An antibody Fv against a DUF2262 domain-containing protein

The binder covers a surface of strands and loops, where hydrophobic side chains lie among glutamates, on a DUF2262 domain-containing protein from Myroides pelagicus. All structures and binding effects here are computed, not measured, and may be mistaken.

Target: MKLTAEHFVPSEYDEQTLERIIEINEFPVILSIFNADDNLEEILVDVNQTMEHLTELNKKGIQLITDKLFKTYSKKHSISQEEFAADFNLVSLYFTGDGEAEFTYEGNEEIFGEQIVCISLVNGRFEKDIAVEG

Starting Fv: VH: EVQLVQSGAEVKKPGESLKISCKASGYSPFYPAIGWVRQMPGKGLEWMGIIWVQIGYARYSPSFQGQVTISADKSISTAYLQWSSLKASDTAMYYCARNYRNKWYFAYWGQGTLVTVSS VL: DIQMTQSPSSLSASVGDRVTITCQASQDIEDKLNWYQQKPGKAPKLLIYDATTLETGVPSRFSGSGSGTDFTLTISSLQPEDIATYYCQQSDFSTPLTFGQGTKVEIK

A model of the two together, with the target as the first chain:
Amino acid sequence: MKLTAEHFVPSEYDEQTLERIIEINEFPVILSIFNADDNLEEILVDVNQTMEHLTELNKKGIQLITDKLFKTYSKKHSISQEEFAADFNLVSLYFTGDGEAEFTYEGNEEIFGEQIVCISLVNGRFEKDIAVEG
Amino acid sequence: EVQLVQSGAEVKKPGESLKISCKASGYSPFYPAIGWVRQMPGKGLEWMGIIWVQIGYARYSPSFQGQVTISADKSISTAYLQWSSLKASDTAMYYCARNYRNKWYFAYWGQGTLVTVSS
Amino acid sequence: DIQMTQSPSSLSASVGDRVTITCQASQDIEDKLNWYQQKPGKAPKLLIYDATTLETGVPSRFSGSGSGTDFTLTISSLQPEDIATYYCQQSDFSTPLTFGQGTKVEIK
Repeated sequence: MKLTAEHFVPSEYDEQTLERIIEINEFPVILSIFNADDNLEEILVDVNQTMEHLTELNKKGIQLITDKLFKTYSKKHSISQEEFAADFNLVSLYFTGDGEAEFTYEGNEEIFGEQIVCISLVNGRFEKDIAVEG
Repeated sequence: EVQLVQSGAEVKKPGESLKISCKASGYSPFYPAIGWVRQMPGKGLEWMGIIWVQIGYARYSPSFQGQVTISADKSISTAYLQWSSLKASDTAMYYCARNYRNKWYFAYWGQGTLVTVSS
Repeated sequence: DIQMTQSPSSLSASVGDRVTITCQASQDIEDKLNWYQQKPGKAPKLLIYDATTLETGVPSRFSGSGSGTDFTLTISSLQPEDIATYYCQQSDFSTPLTFGQGTKVEIK
């Protein structure tokens, strides 16, 4: 389905941010657009292109996160690499324009607790840097 | 550690409103979906619906859609179950329960809130 | 909606007996089936998730098996503290989550 400006509402925290909750694999994901300029229609192109390929992108994102974090973060846990990867869940997509989107994940609750994992998609490709925040 | 603490037992009359609560302690900023489960006296478990507390997103069982309101206050990590007009048939034990991430099994349960609706 | 049918509705067994409870889904749910124990006056407790995986802290006498539409909970050697009602629950969230009607287990 093609998303348009009418599908979004202003964020309760920031009038320049538009939000929509979508369901991916029966799980809600917050889809956000930073709308500070007169470029919303350009950002919607990025949104729709990303949504069209989201299953593939999500798989790639989880693989990148797993490749970078598994060895360090799983040391004290009895968990396979496959189980570690399967515990990640996409919770947020944030679009700022210029072909950039931030994918935010939650991982295994015992390993990550309240921490989240963020990766950036730039012009259809993930950056290698991964942020673990929280 | 994860704990779910529910509000105390309620004795009400038909037609009255009621809002019961489930406070989640622990961690996971996007993760805990709090489910509500009804158990009528001598009966089994019925899933009523679920809410992701941090985003206020609720989904209802079709049997309960329009019959109750599920809501949340993320600032205090609390989910609510609310009736605008109670019926005697609402007499039941109400549990809240927490899932793990994108998995739909409930590892943590509140102690239950007994709601009694009688004239 | 996916209906979950448990058998038997109740049973009585002696301490040490092997107890078997079955759960049938009205359609294929893969391994998306969980088992709960509810003791009188208490909240339910998760025993087994994804058909076969034992939750942390659950005694090893409990086991789960099955896939598709037919699932089994087994207690290899019934203990007095196992007096409870047992519920299966399908977790295919593409439809409303549903519980079986329960199986009450008593000691002779």

Numbering is sequential along each chain, with no antibody scheme. Each step modifies the current lead, initially the starting Fv.

Following heavy-chain Y57V, the binder is predicted to bind far more weakly. This CDR-H2 tyrosine lies against target I21, E23 and P28 and hydrogen-bonds to E23. Valine has neither the reach nor the hydroxyl, a likely cause, although the variant cannot be placed reliably on the target. Tyrosine stays.

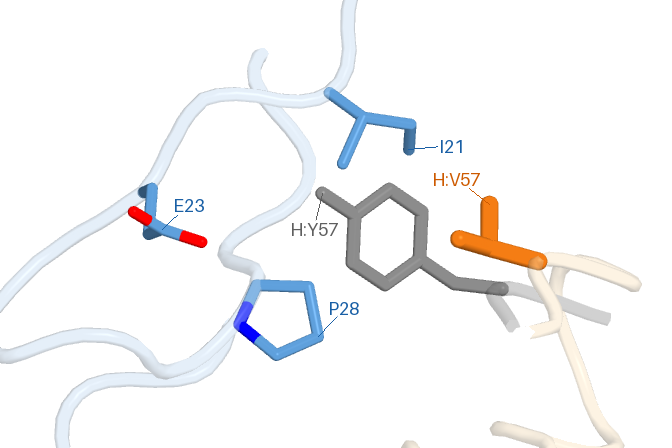
Heavy-chain Y57V near target I21, E23 and P28, with the old side chain gray, the new one orange and target residues blue. Here and below, any dashes link polar atoms that lie close in one sampled model; the text follows the consensus of the predictions, so the two can differ.

Heavy-chain W52V is expected to lower affinity sharply. The tryptophan, also in CDR-H2, rests on target F27 and P28. The variant's binding mode is uncertain, but a small branched side chain probably cannot cover this hydrophobic patch. It is dropped.

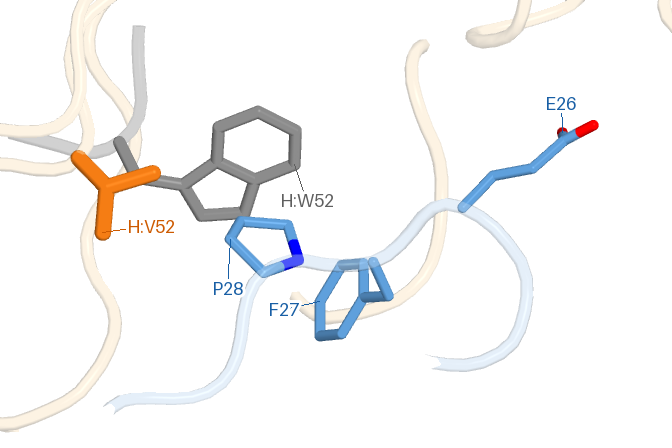
Heavy-chain W52V beside target E26, F27 and P28.

Introduced into CDR-H1, heavy-chain S28Y gives a predicted affinity that is roughly conserved. Serine grazes target G113 and E114, and tyrosine only E114, so the ring seems to find nothing to bury itself against. The lead is unchanged.

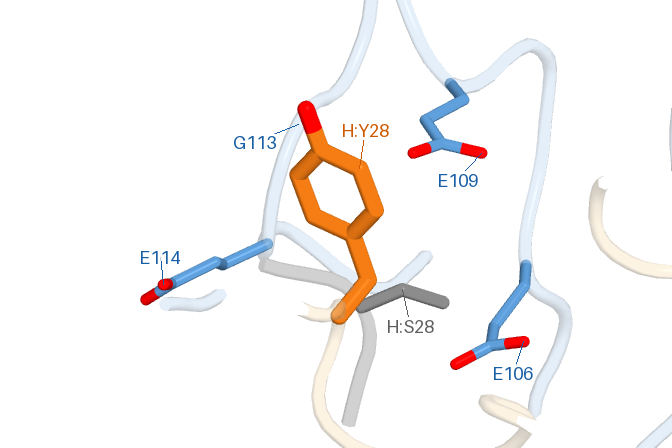
Heavy-chain S28Y near target G113 and E114.

The heavy-chain P29L variant should bind about as well as the current lead. Proline brushes target E106 and E114, leucine only E106, and heavy-chain Y27 loses contact with target G113. Extra hydrophobic bulk appears to offer little here and is not kept.

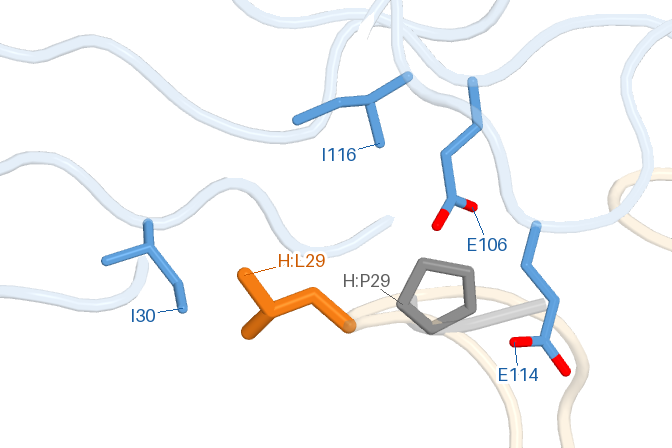
Heavy-chain P29L near target E106 and E114.

With heavy-chain W52M, modelled binding is much weaker, and no dependable complex emerges. Methionine is longer than valine yet also fails to replace tryptophan, suggesting that target F27 and P28 need a broad, flat ring. Tryptophan is retained.

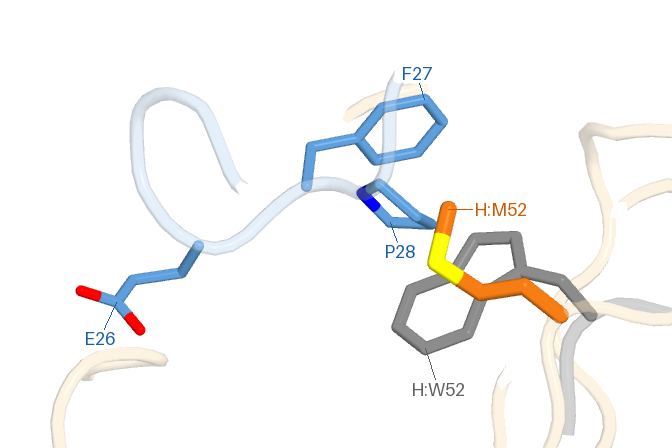
Heavy-chain W52M, overlaid on the lead's pose, with target E26, F27 and P28.

Together, heavy-chain Y57R and R101K are expected to reduce affinity greatly. In the lead, CDR-H3 R101 forms a salt bridge with target E106, leans on E109 and hydrogen-bonds to the backbone of G107 and G113. The variant's contacts are unresolved and the substitutions cannot be separated, though losing the Y57 ring again is a plausible cause. Both are discarded.

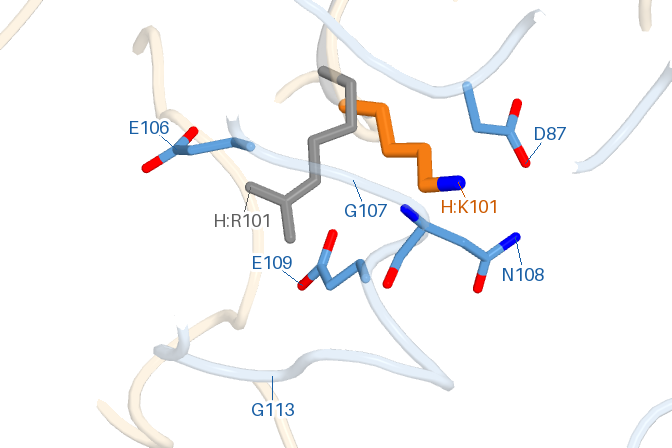
Heavy-chain R101K, overlaid on the lead's pose, with target E106, G107, E109 and G113.

Heavy-chain S28K leaves the computed affinity about where it was. Lysine might pair with a glutamate, but it merely skims target E114, as tyrosine did. Nearby opposite charge is apparently not enough, and serine remains.

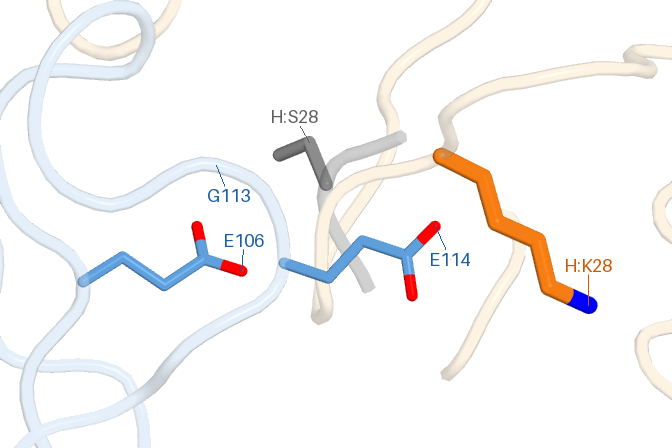
Heavy-chain S28K near target E106, G113 and E114.

The variant combining heavy-chain Y31S and I55L should bind more tightly, and becomes the current lead. Position 31 trades its backbone hydrogen bond to target E106 for a faint contact, while heavy-chain S28 gains a hydrogen bond to that glutamate. Leucine covers target P28 and I30 as isoleucine did. Heavy-chain Y27 leaves target G113, and light-chain D92 approaches the like-charged target E26. These mixed changes do not clearly explain the gain, and neither substitution can be credited alone.

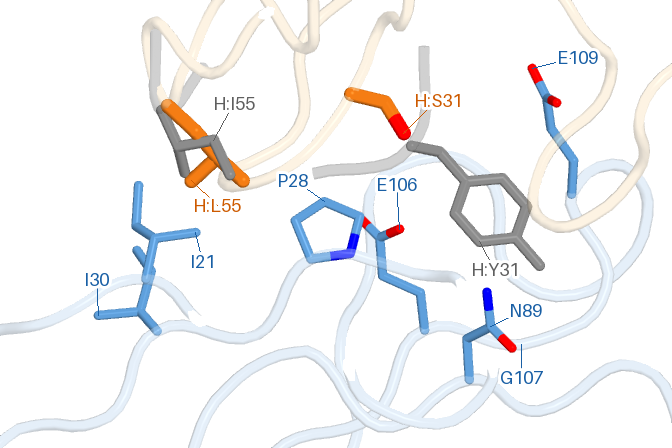
Heavy-chain Y31S and I55L with target P28, I30, N89 and E106.

Following heavy-chain F30I, predicted binding is stronger, and the substitution is carried forward. Phenylalanine spreads over target I30, V91, S92 and E106. Isoleucine keeps V91 and E106 and adds a backbone hydrogen bond to the latter, which heavy-chain S28 releases. Heavy-chain S31 now hydrogen-bonds to target N89, and heavy-chain R101 pairs with target E109. The smaller side chain may let CDR-H1 settle better against the strands.

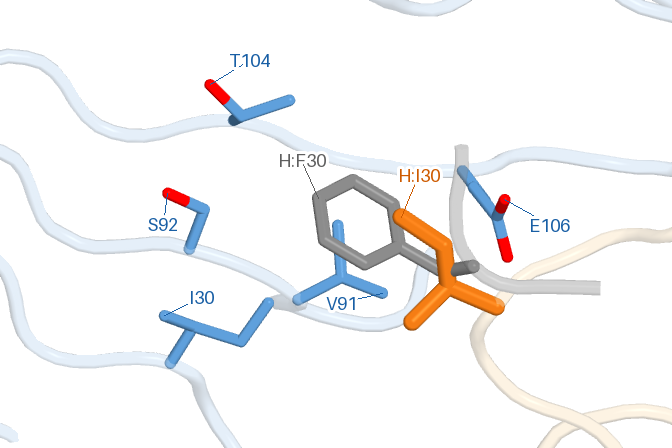
Heavy-chain F30I against target I30, V91, S92 and E106.

Heavy-chain W104R is expected to lower affinity. This CDR-H3 tryptophan sits against target F27, and arginine keeps that contact while adding a salt bridge to target E26. However, the hydrogen bond from heavy-chain S31 to target N89 disappears, and the new charge pair may not compensate in this background. The lead stands.

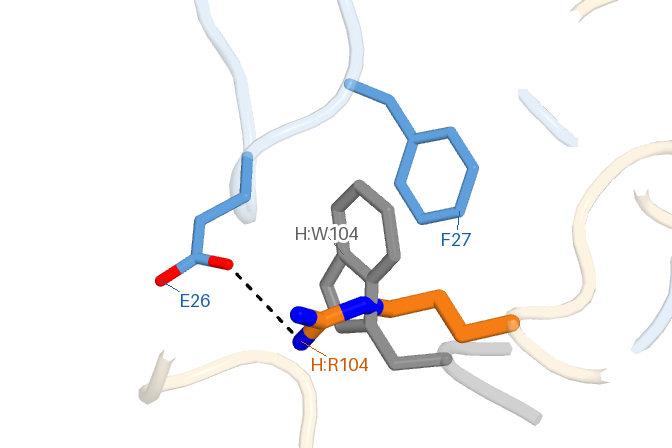
Heavy-chain W104R beside target E26 and F27.

Introduced into the lead, heavy-chain P29G improves the predicted affinity and is adopted. Proline has only marginal contact with target E106 and E109, and glycine with E106. Elsewhere, heavy-chain N102 gains a hydrogen bond to the backbone of target F88, while heavy-chain R101 loses its salt bridge to target E109. Since leucine was neutral earlier, the benefit may come from glycine's particular backbone freedom.

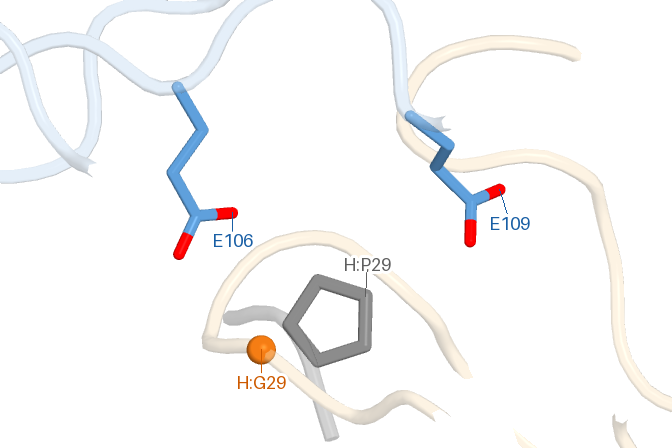
Heavy-chain P29G near target E106 and E109.

The variant pairing heavy-chain W104R with light-chain P96G should bind more tightly, and takes over as the current lead. Arginine again meets target F27 and E26, but now also hydrogen-bonds to the backbone of target N25. Light-chain position 96, in CDR-L3, has no lasting target contact as proline or glycine. Nearby, the backbone of light-chain F93 gains a hydrogen bond to target E26, although light-chain D92 is again close to that charge. Heavy-chain W52 replaces N102 against target F27. A looser CDR-L3 may accommodate the arginine, but heavy-chain G29 is also new since W104R was tried alone, so the credit is uncertain.

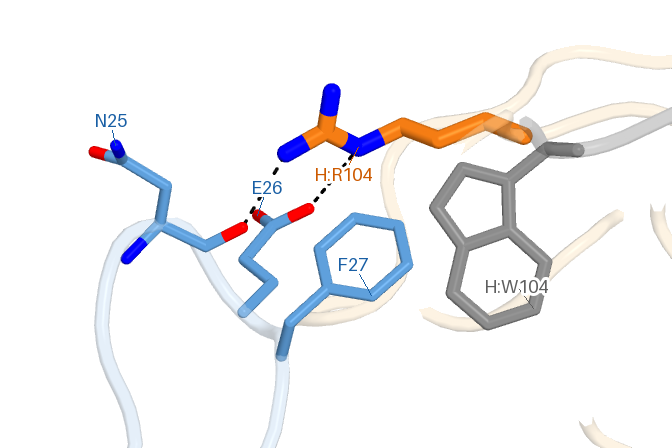
Heavy-chain W104R with target N25, E26 and F27.

Following heavy-chain I30W and K103H, the binder is predicted to bind more weakly. Tryptophan keeps the backbone hydrogen bond to target E106 and spreads over target I30, V91 and S92, much as phenylalanine did. Histidine reduces the lysine's salt bridge with target D87 to a hydrogen bond. Either the bulk or the lost charge could be responsible, and neither substitution is kept.

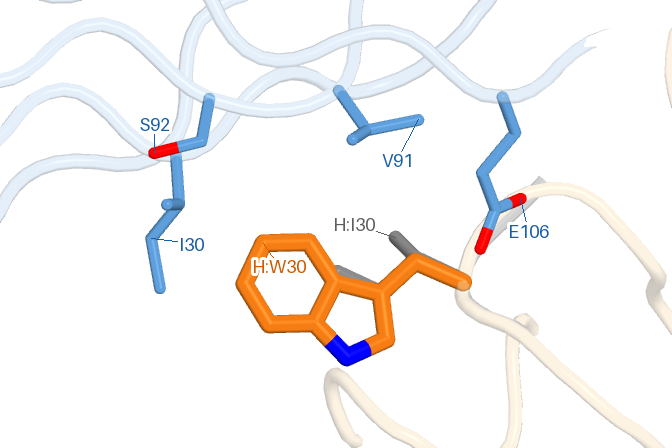
Heavy-chain I30W against target I30, V91, S92 and E106.

Heavy-chain R59E is expected to cut affinity severely. In the current lead, this CDR-H2 arginine only lightly contacts target E23 and E26, but glutamate puts negative charge beside E23. Heavy-chain Y57 loses its packing against E23, and heavy-chain N102 and R104 lose their hydrogen bonds to target F88 and N25. Repulsion probably unsettles the wider interface, so arginine stays.

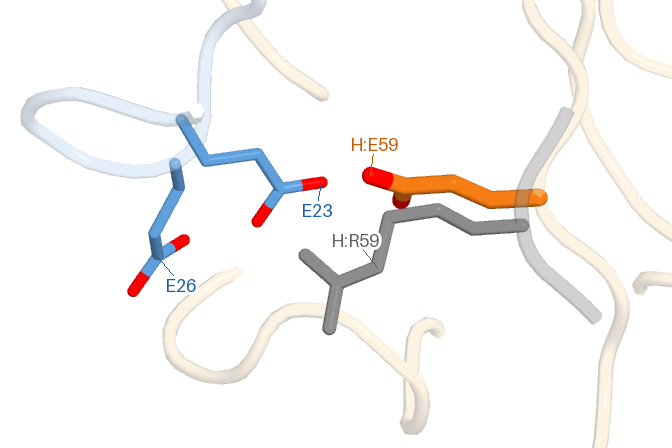
Heavy-chain R59E near target E23 and E26.

Introduced into CDR-H3, heavy-chain R101G gives a higher predicted affinity and is kept. The arginine's salt bridge to target E106 and hydrogen bonds to G107 and G113 give way to a backbone hydrogen bond with target E109. Heavy-chain S28 now hydrogen-bonds to target E114, and light-chain K32 forms a salt bridge with target E26. Heavy-chain N102 exchanges a hydrogen bond to target D87 for packing, and light-chain S94 loses its hydrogen bonds to target E26. Removing a long side chain may let the loops seat better, though the contacts alone do not settle this.

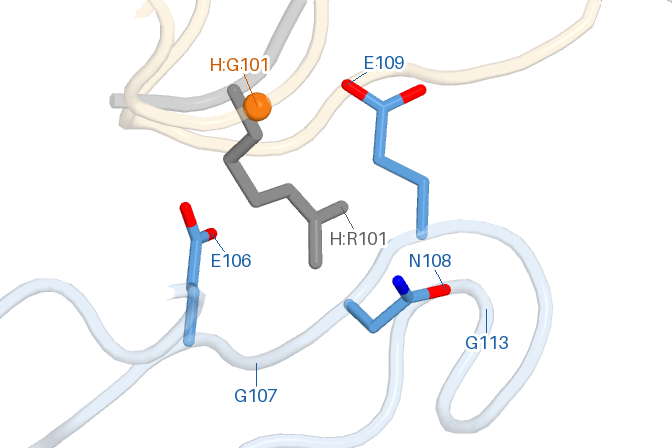
Heavy-chain R101G with target E106, G107, E109 and G113.

The best design carries heavy-chain P29G, F30I, Y31S, I55L, R101G and W104R, plus light-chain P96G. It is predicted to bind far better than the starting Fv, with a confidently modelled interface.

Final Fv: VH: EVQLVQSGAEVKKPGESLKISCKASGYSGISPAIGWVRQMPGKGLEWMGIIWVQLGYARYSPSFQGQVTISADKSISTAYLQWSSLKASDTAMYYCARNYGNKRYFAYWGQGTLVTVSS VL: DIQMTQSPSSLSASVGDRVTITCQASQDIEDKLNWYQQKPGKAPKLLIYDATTLETGVPSRFSGSGSGTDFTLTISSLQPEDIATYYCQQSDFSTGLTFGQGTKVEIK

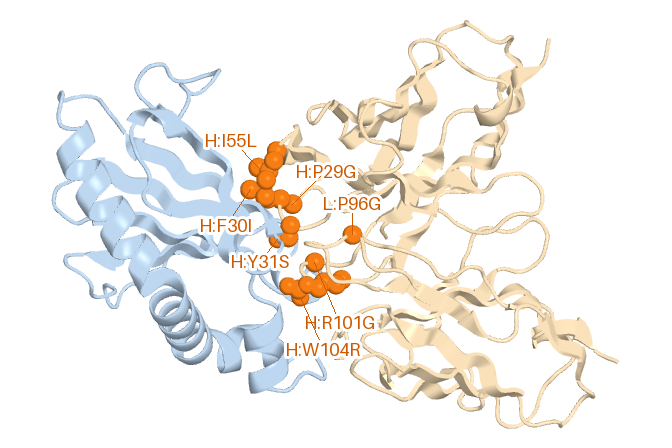
The final complex, with the target pale blue, the binder pale orange and side chains that differ from the start as orange spheres.

Against this target, the predictions favor aromatic heavy-chain W52 and Y57 over target I21, F27 and P28, with the tyrosine hydroxyl reaching E23 and an aliphatic residue at heavy-chain 55 covering target P28 and I30. The acidic residues suit well-placed positive partners: heavy-chain R59, R98 and K103 meet target E23, E109 and D87, respectively, while light-chain K32 and heavy-chain R104 meet target E26. R104 is favored only alongside heavy-chain G29 and light-chain G96.

Around target V91, E106 and E109, the predictions prefer compact residues that hydrogen-bond through the backbone, as heavy-chain I30, S31 and G101 do, with glycine at heavy-chain 29. They argue against removing either CDR-H2 ring, placing negative charge beside target E23 or, less certainly, putting an aromatic residue at heavy-chain 30. Added bulk or positive charge at heavy-chain 28 brings no predicted gain.